Substitutions in a minibinder against a Clostridium DUF4280 protein

The target, a DUF4280 domain-containing protein from Clostridium, has this sequence, possibly one domain of the whole: MGVEYIVRGAVMCCSCGSCPSNIKIPISHGSYVDNVPILNKTDNTTANISTFGICILTEKPCVVSPGQWTDVQEDKLISGNPALTTNSIMFTNCGGIIRFITSGQ

The starting design is a three-helix minibinder of 68 residues: DENARWYASPPGGRVRGIFQRTYRRFRDGIREARERGDRALFERLLRRFLRANDRNVREAREILRAAQ

Predicted structure:
């Protein structure tokens, strides 16, 4: 898979979780690929990232605290903030690493 | 719910299955090591789980790419 922008529905996983999840964006930033909204670095809350099943570390639902996306596309701004790509990752407060499996495209 | 719809699809369900199987394979050993306070065993089993998860990510990417 080459490097692609992340759109609504991209599949991700947490390194400590039991299930993958799809990224959400309830309110678009106003940029689209084929009518599907593009995500940016600010899409880092529970509105965007649901559970990854059960966390192996805590044995509780793997719920993401707000985190910080890294390895974002700094030269592509979506509503003033860097776009997420298939290379983007997030270190969670629970000790996991979130990675994209698909771009959603 | 978008997660539920994705899991119902054949490629989505297959990907979910490989992650769930790995979780189940490691859960009890990691739980027992944690409960007994065996930090060395816990860390060793956790590292093995994380490596298996990395293999699952690669396999999932292949499954989903092939399904396009």
């Amino acid at each position: 898979m080459g490097v692609e922008y992340i759109v609504r529905g991209a599949v991700m996983c947490c390194s400590c979780g039991s299930c993958p999840s799809n990224i959400k964006i309830p309110i678009s930033h106003g940029s689209y690929v084929d009518n599907v909204p593009i995500l940016n670095k600010t899409d880092n809350t529970t509105a965007n990232i649901s559970t990854f099943g059960i966390c192996i570390l805590t044995e509780k639902p793997c719920v993401v605290s707000p985190g910080q996306w890294t390895d974002v596309q700094e030269d592509k701004l979506i509503s003033g903030n860097p776009a997420l790509t298939t290379n983007s990752i997030m270190f969670t407060n629970c000790g996991g690493i979130i990675r994209f499996i698909t771009s959603g495209q | 719910d978008e997660n539920a719809r994705w899991y119902a699809s054949p490629p989505g369900g297959r990907v979910r299955g490989i992650f769930q199987r790995t979780y189940r394979r490691f859960r009890d050993g990691i739980r027992e090591a944690r409960e007994r306070g065996d930090r060395a065993l816990f860390e060793r089993l956790l590292r093995r789980f994380l490596r298996a998860n990395d293999r699952n990510v690669r396999e999932a990417r292949e499954i989903l790419r092939a399904a396009q």

The site combines target loops, including Ser15 to Pro20 and the stretch around Ile56, with strand residues such as Cys13 and Arg99. The binder's first helix lies by Pro20 and Asn22, its second reaches from Pro20 to Glu59, and its third runs from Leu57 past Ser15 to Ile101. All structures and changes in binding here come from computation, not experiment. Each variant makes one binder substitution in the current lead, initially the starting design.

R34L replaces a second-helix arginine that hydrogen-bonds to the backbone of target Leu57 and forms a salt bridge with Glu59. The variant is predicted to associate less readily than the current lead. Leucine only grazes Leu57 and can make neither polar interaction, a loss that binder Phe42, now against Leu57, apparently cannot offset.

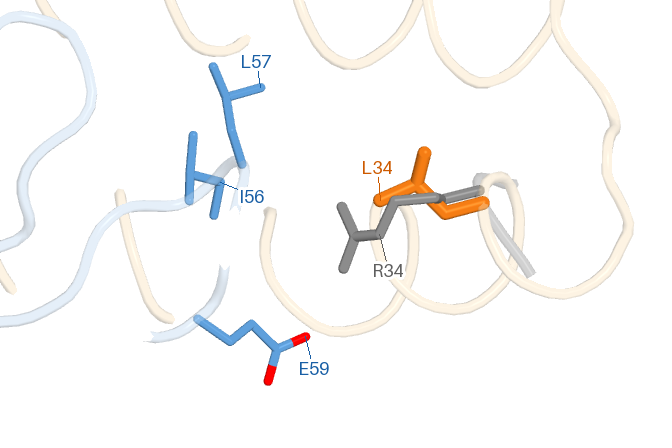
R34L beside target Ile56, Leu57 and Glu59, with the old side chain gray, the new one orange and target residues blue. Each close-up shows one of several predicted models, with close polar atoms joined by dashes; the text counts only contacts that most of the models share.

F19L changes a second-helix ring that rests against target Cys13, Pro20 and Ile101. In the model, it appears to impair binding severely. Leucine keeps Cys13 and Pro20 but misses Ile101, and the first helix loses contacts with target Ser21 and Asn22. The smaller side chain probably underfills this hydrophobic patch.

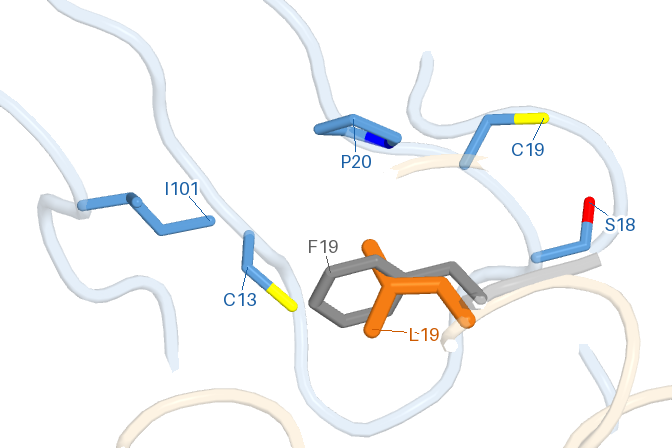
F19L with target Cys13, Pro20 and Ile101.

In the same helix, F26M alters a residue that only brushes target Ile56. Swap in methionine and the binder ends up, by prediction, binding much like the current lead. Met26 has no persistent target contact, suggesting that the light touch is dispensable.

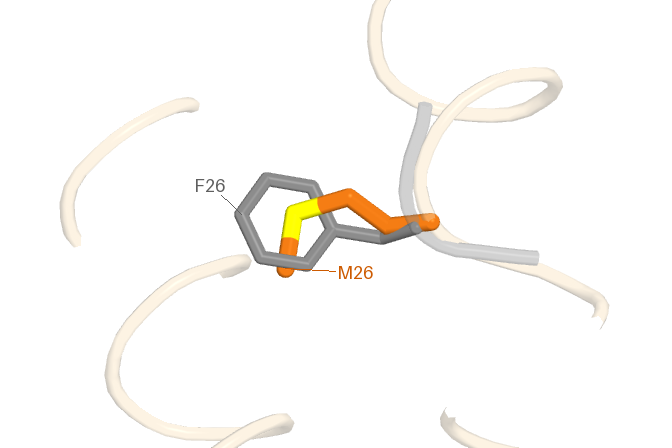
Close-up of F26M, with no target residue near enough to draw.

L50V changes a third-helix leucine lying against target Ser15. The prediction is a probable impairment. Valine hardly reaches Ser15, and binder Asn53 also stops packing there. The shorter side chain likely leaves this loop less well covered.

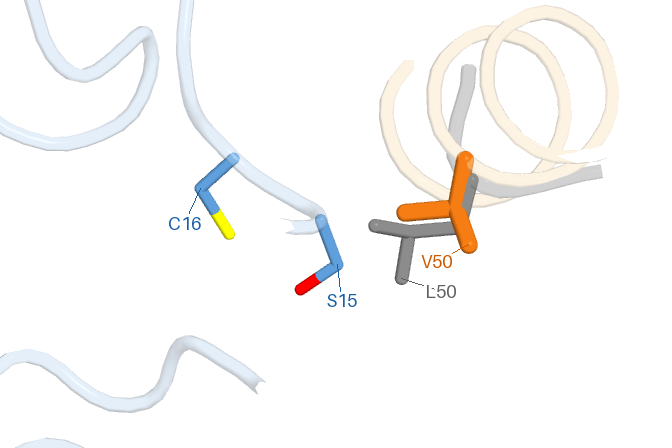
L50V with target Ser15 and Cys16.

I30G removes a second-helix side chain that sits against target Ile56. With it, the binder is expected to bind far less tightly. Glycine makes no lasting contact, and although binder Phe26 moves against Ile56, contacts with target Cys16, Ser18 and Asn22 disappear. Lost hydrophobic burial and glycine's tendency to loosen helices may both contribute.

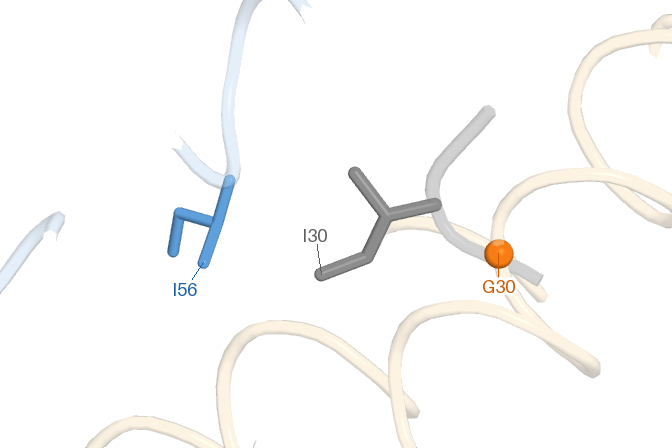
I30G with target Ile56.

F49T replaces a third-helix ring nestled against target Cys16 and Ile56. Modeling suggests that the binder loses affinity. Threonine only skims Ser15 and Ile56, and binder Leu50 slips off Ser15. A small polar side chain seems a poor filler for this nonpolar space.

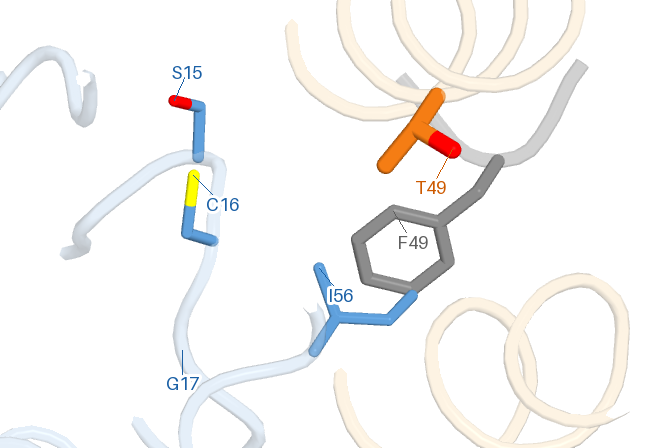
F49T with target Ser15, Cys16, Gly17 and Ile56.

E2R reverses a charge in the binder's N-terminal loop, which loosely contacts target Arg8, Asn22, Ile23 and Lys24. The variant is predicted to associate about as readily as the current lead. Arg2 settles against target Gln105, while binder Asn3 trades hydrogen bonds with Ser21 and Asn22 for one to Gly104. This end seems able to adopt comparable alternative arrangements.

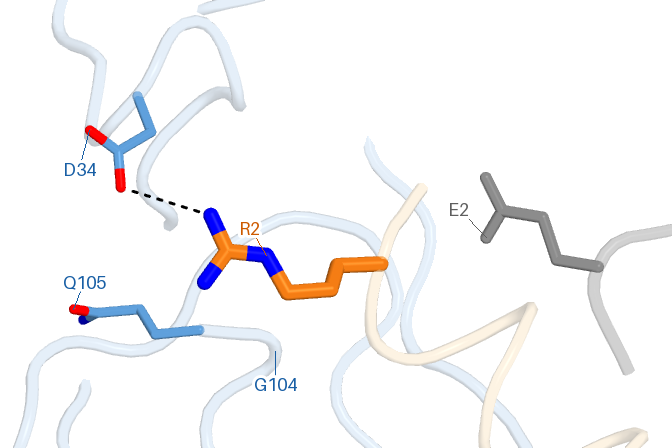
E2R, with the old binder overlaid on the new pose, near target Asp34, Gly104 and Gln105.

D54N neutralizes a third-helix aspartate that forms a salt bridge with target Arg99. It appears to have little effect on predicted binding. Asparagine hydrogen-bonds to the same arginine, so a polar partner may suffice without the charge.

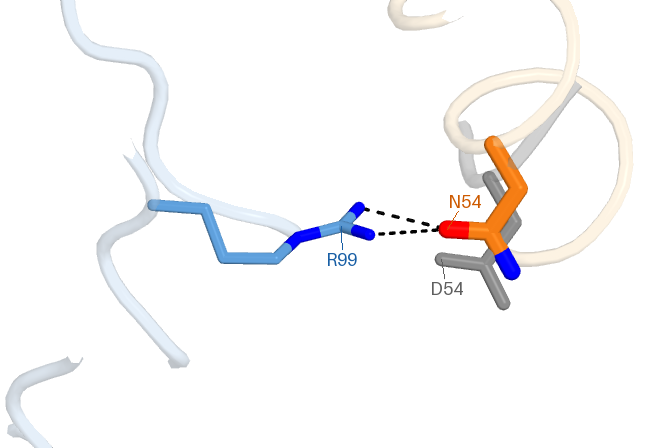
D54N with target Arg99.

R34K returns to the arginine that engages the target's Leu57 backbone and Glu59. Swap in lysine and the modeled binder ends up about level with the current lead. Lysine keeps the backbone hydrogen bond but not the salt bridge. Since leucine loses both, that hydrogen bond, or the positive charge itself, probably matters more than the bridge.

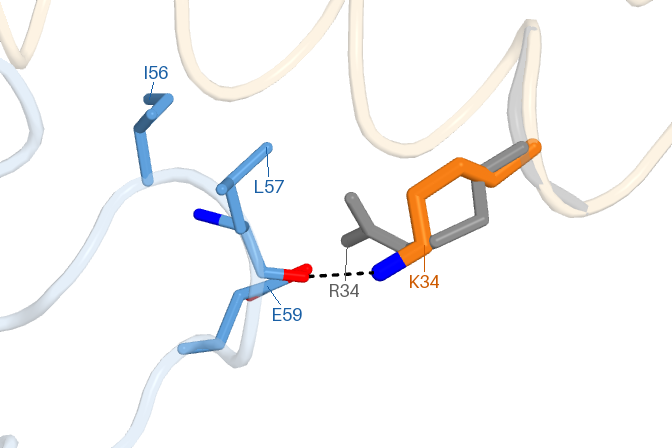
R34K with target Ile56, Leu57 and Glu59.

Y23I replaces a second-helix tyrosine lying across target Ser18, Ile54 and Ile56. The computed verdict is a large impairment. The complex cannot be modeled reliably, so no new contacts can be assigned. Plausibly, the broad ring spans two target loops in a way that compact isoleucine cannot.

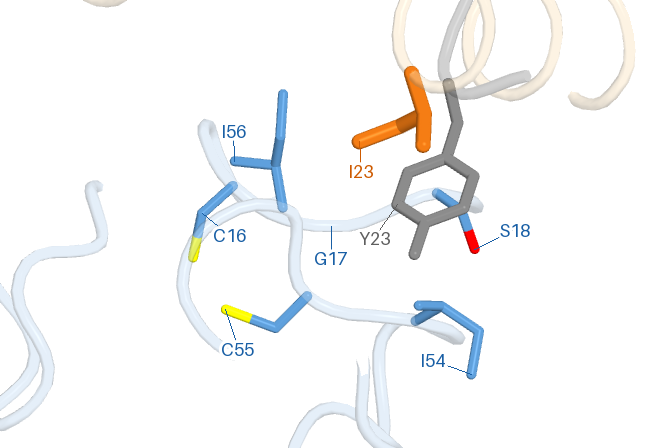
Y23I with target Ser18, Ile54, Ile56 and their neighbors.

R27A trims a second-helix arginine with only glancing contacts to target Ile56 and Glu59. The binder is expected to bind about as tightly. Alanine still grazes Ile56, so the long charged side chain probably adds little.

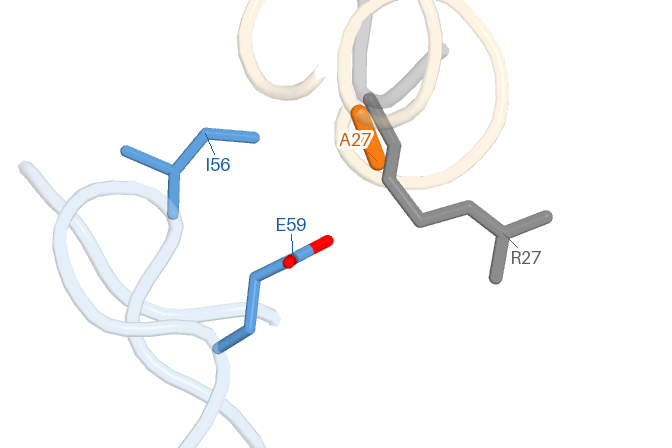
R27A with target Ile56 and Glu59.

R5E reverses the charge of a first-helix residue with no persistent target contact. Modeling suggests that the binder gains affinity, and this variant becomes the current lead. Glu5 also stays clear of the target. Elsewhere, binder Asn3 gains a hydrogen bond to target Lys24 and binder Arg61 one to the Ile101 backbone, while binder Asn53 loses packing against Ser15. The contacts offer no direct explanation, though a negative charge near a helix's N-terminus often stabilizes it.

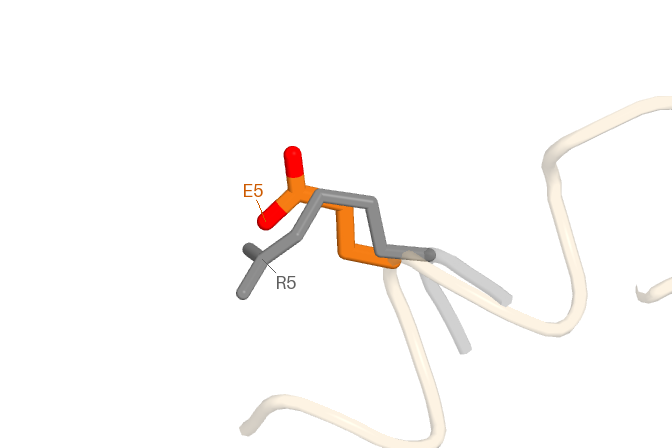
Close-up of R5E, with no target residue near enough to draw.

L50V, now alongside Glu5, again shortens the leucine against target Ser15. The variant is predicted to associate less readily than the current lead. Valine once more makes only faint contact, with no other contact lost this time, strengthening the inference that leucine's reach matters.

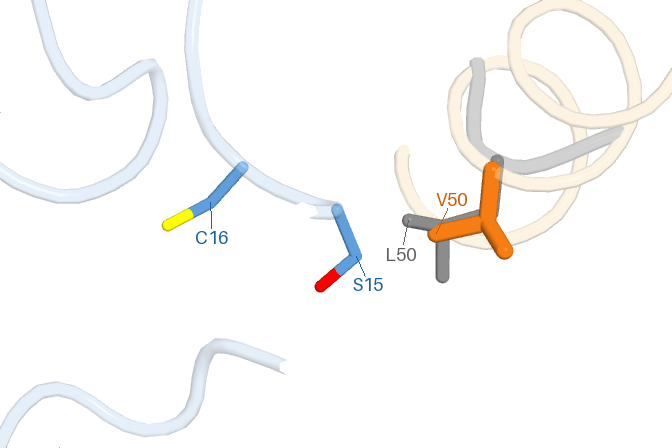
L50V in the Glu5 background, with target Ser15 and Cys16.

D54E lengthens the acid paired with target Arg99. It appears to leave predicted binding essentially unchanged. Glutamate preserves the salt bridge, and taken with asparagine, this suggests that the flexible arginine accepts various polar partners.

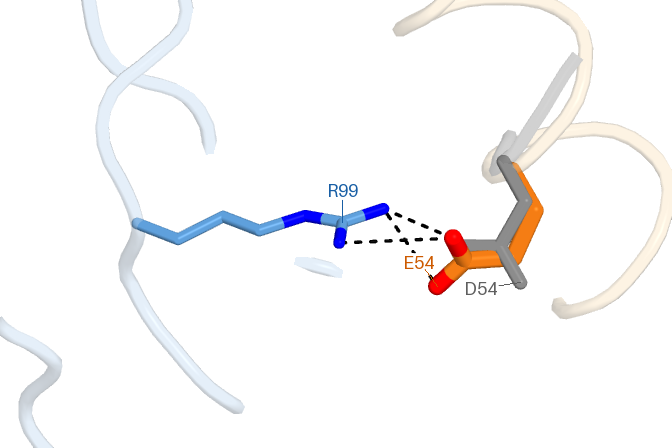
D54E with target Arg99.

F26I revisits the ring that lightly touches target Ile56. Swap in isoleucine and the binder ends up weaker in the prediction. Ile26 makes no regular target contact, and binder Asn53 exchanges its hydrogen bond to the Ser15 backbone for one to Arg99. Methionine also gives up Ile56 without penalty, so the cause may instead be how branched isoleucine fits between the binder's helices.

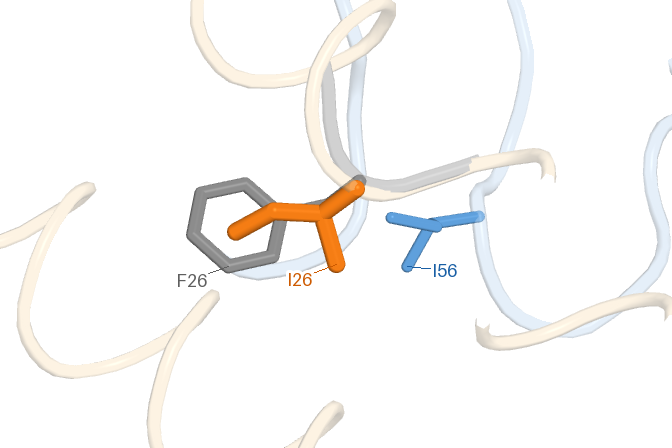
F26I with target Ile56.

F19M puts a flexible chain in place of the ring against target Cys13, Pro20 and Ile101. The prediction is a probable impairment. Like leucine, methionine keeps Cys13 and Pro20 but misses Ile101, and binder Arg61 loses its hydrogen bond to that residue's backbone. Both results suggest that the patch needs the ring's breadth.

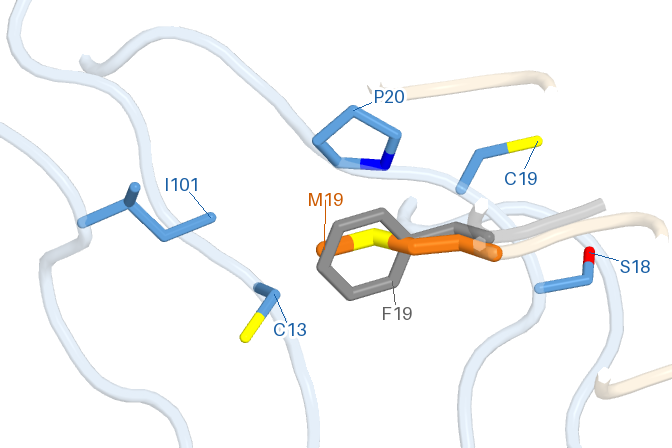
F19M with target Cys13, Pro20 and Ile101.

N53Q extends a third-helix asparagine that hydrogen-bonds to the backbone of target Ser15. The binder is expected to bind more tightly, making this the current lead. Glutamine keeps that bond and adds one to the Gly17 backbone. Its extra methylene likely lets the amide reach both points on the loop.

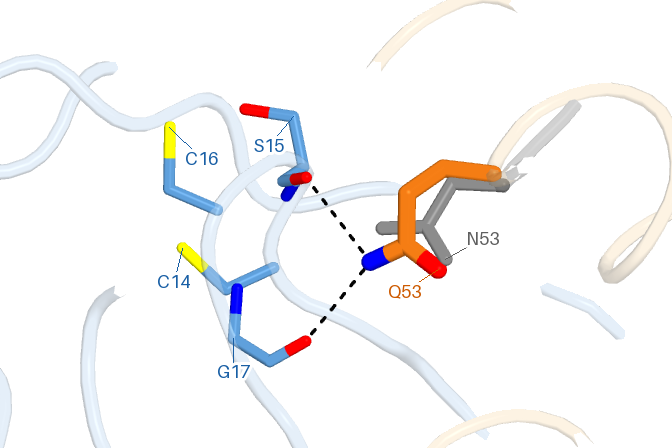
N53Q with target Cys14, Ser15, Cys16 and Gly17.

The best design overall carries R5E and N53Q, has a confidently modeled interface and is predicted to bind better than the start: DENAEWYASPPGGRVRGIFQRTYRRFRDGIREARERGDRALFERLLRRFLRAQDRNVREAREILRAAQ

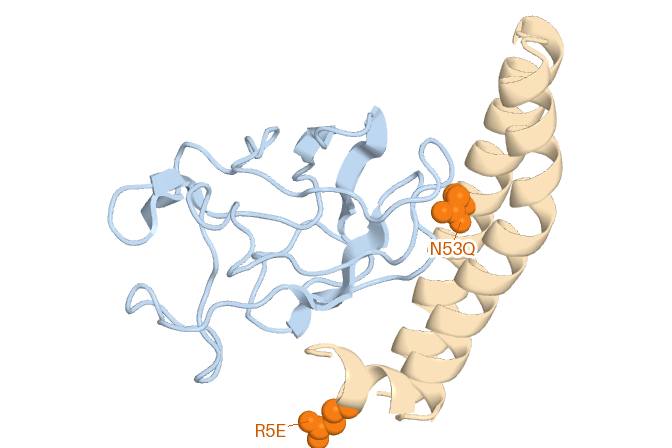
The final complex, with the target pale blue, the binder pale orange and the side chains changed from the start as orange spheres.

The predictions favor large hydrophobic side chains at the center of this interface. Binder Phe19 covers target Cys13, Pro20 and Ile101, while binder Tyr23, Ile30 and Phe49 surround target Ile56, and binder Leu50 reaches Ser15. Avoid shrinking these, above all at positions 19, 23 and 30.

Around that core, the predictions favor hydrogen bonds to the target's loop backbones, from glutamine at binder position 53 and arginine or lysine, rather than leucine, at 34. Glutamate is preferred to arginine at 5, and position 26 accepts phenylalanine or methionine better than isoleucine. Positions 2, 27 and 54 tolerate the changes tried, so no single salt bridge tested looks as important as filling the hydrophobic patches.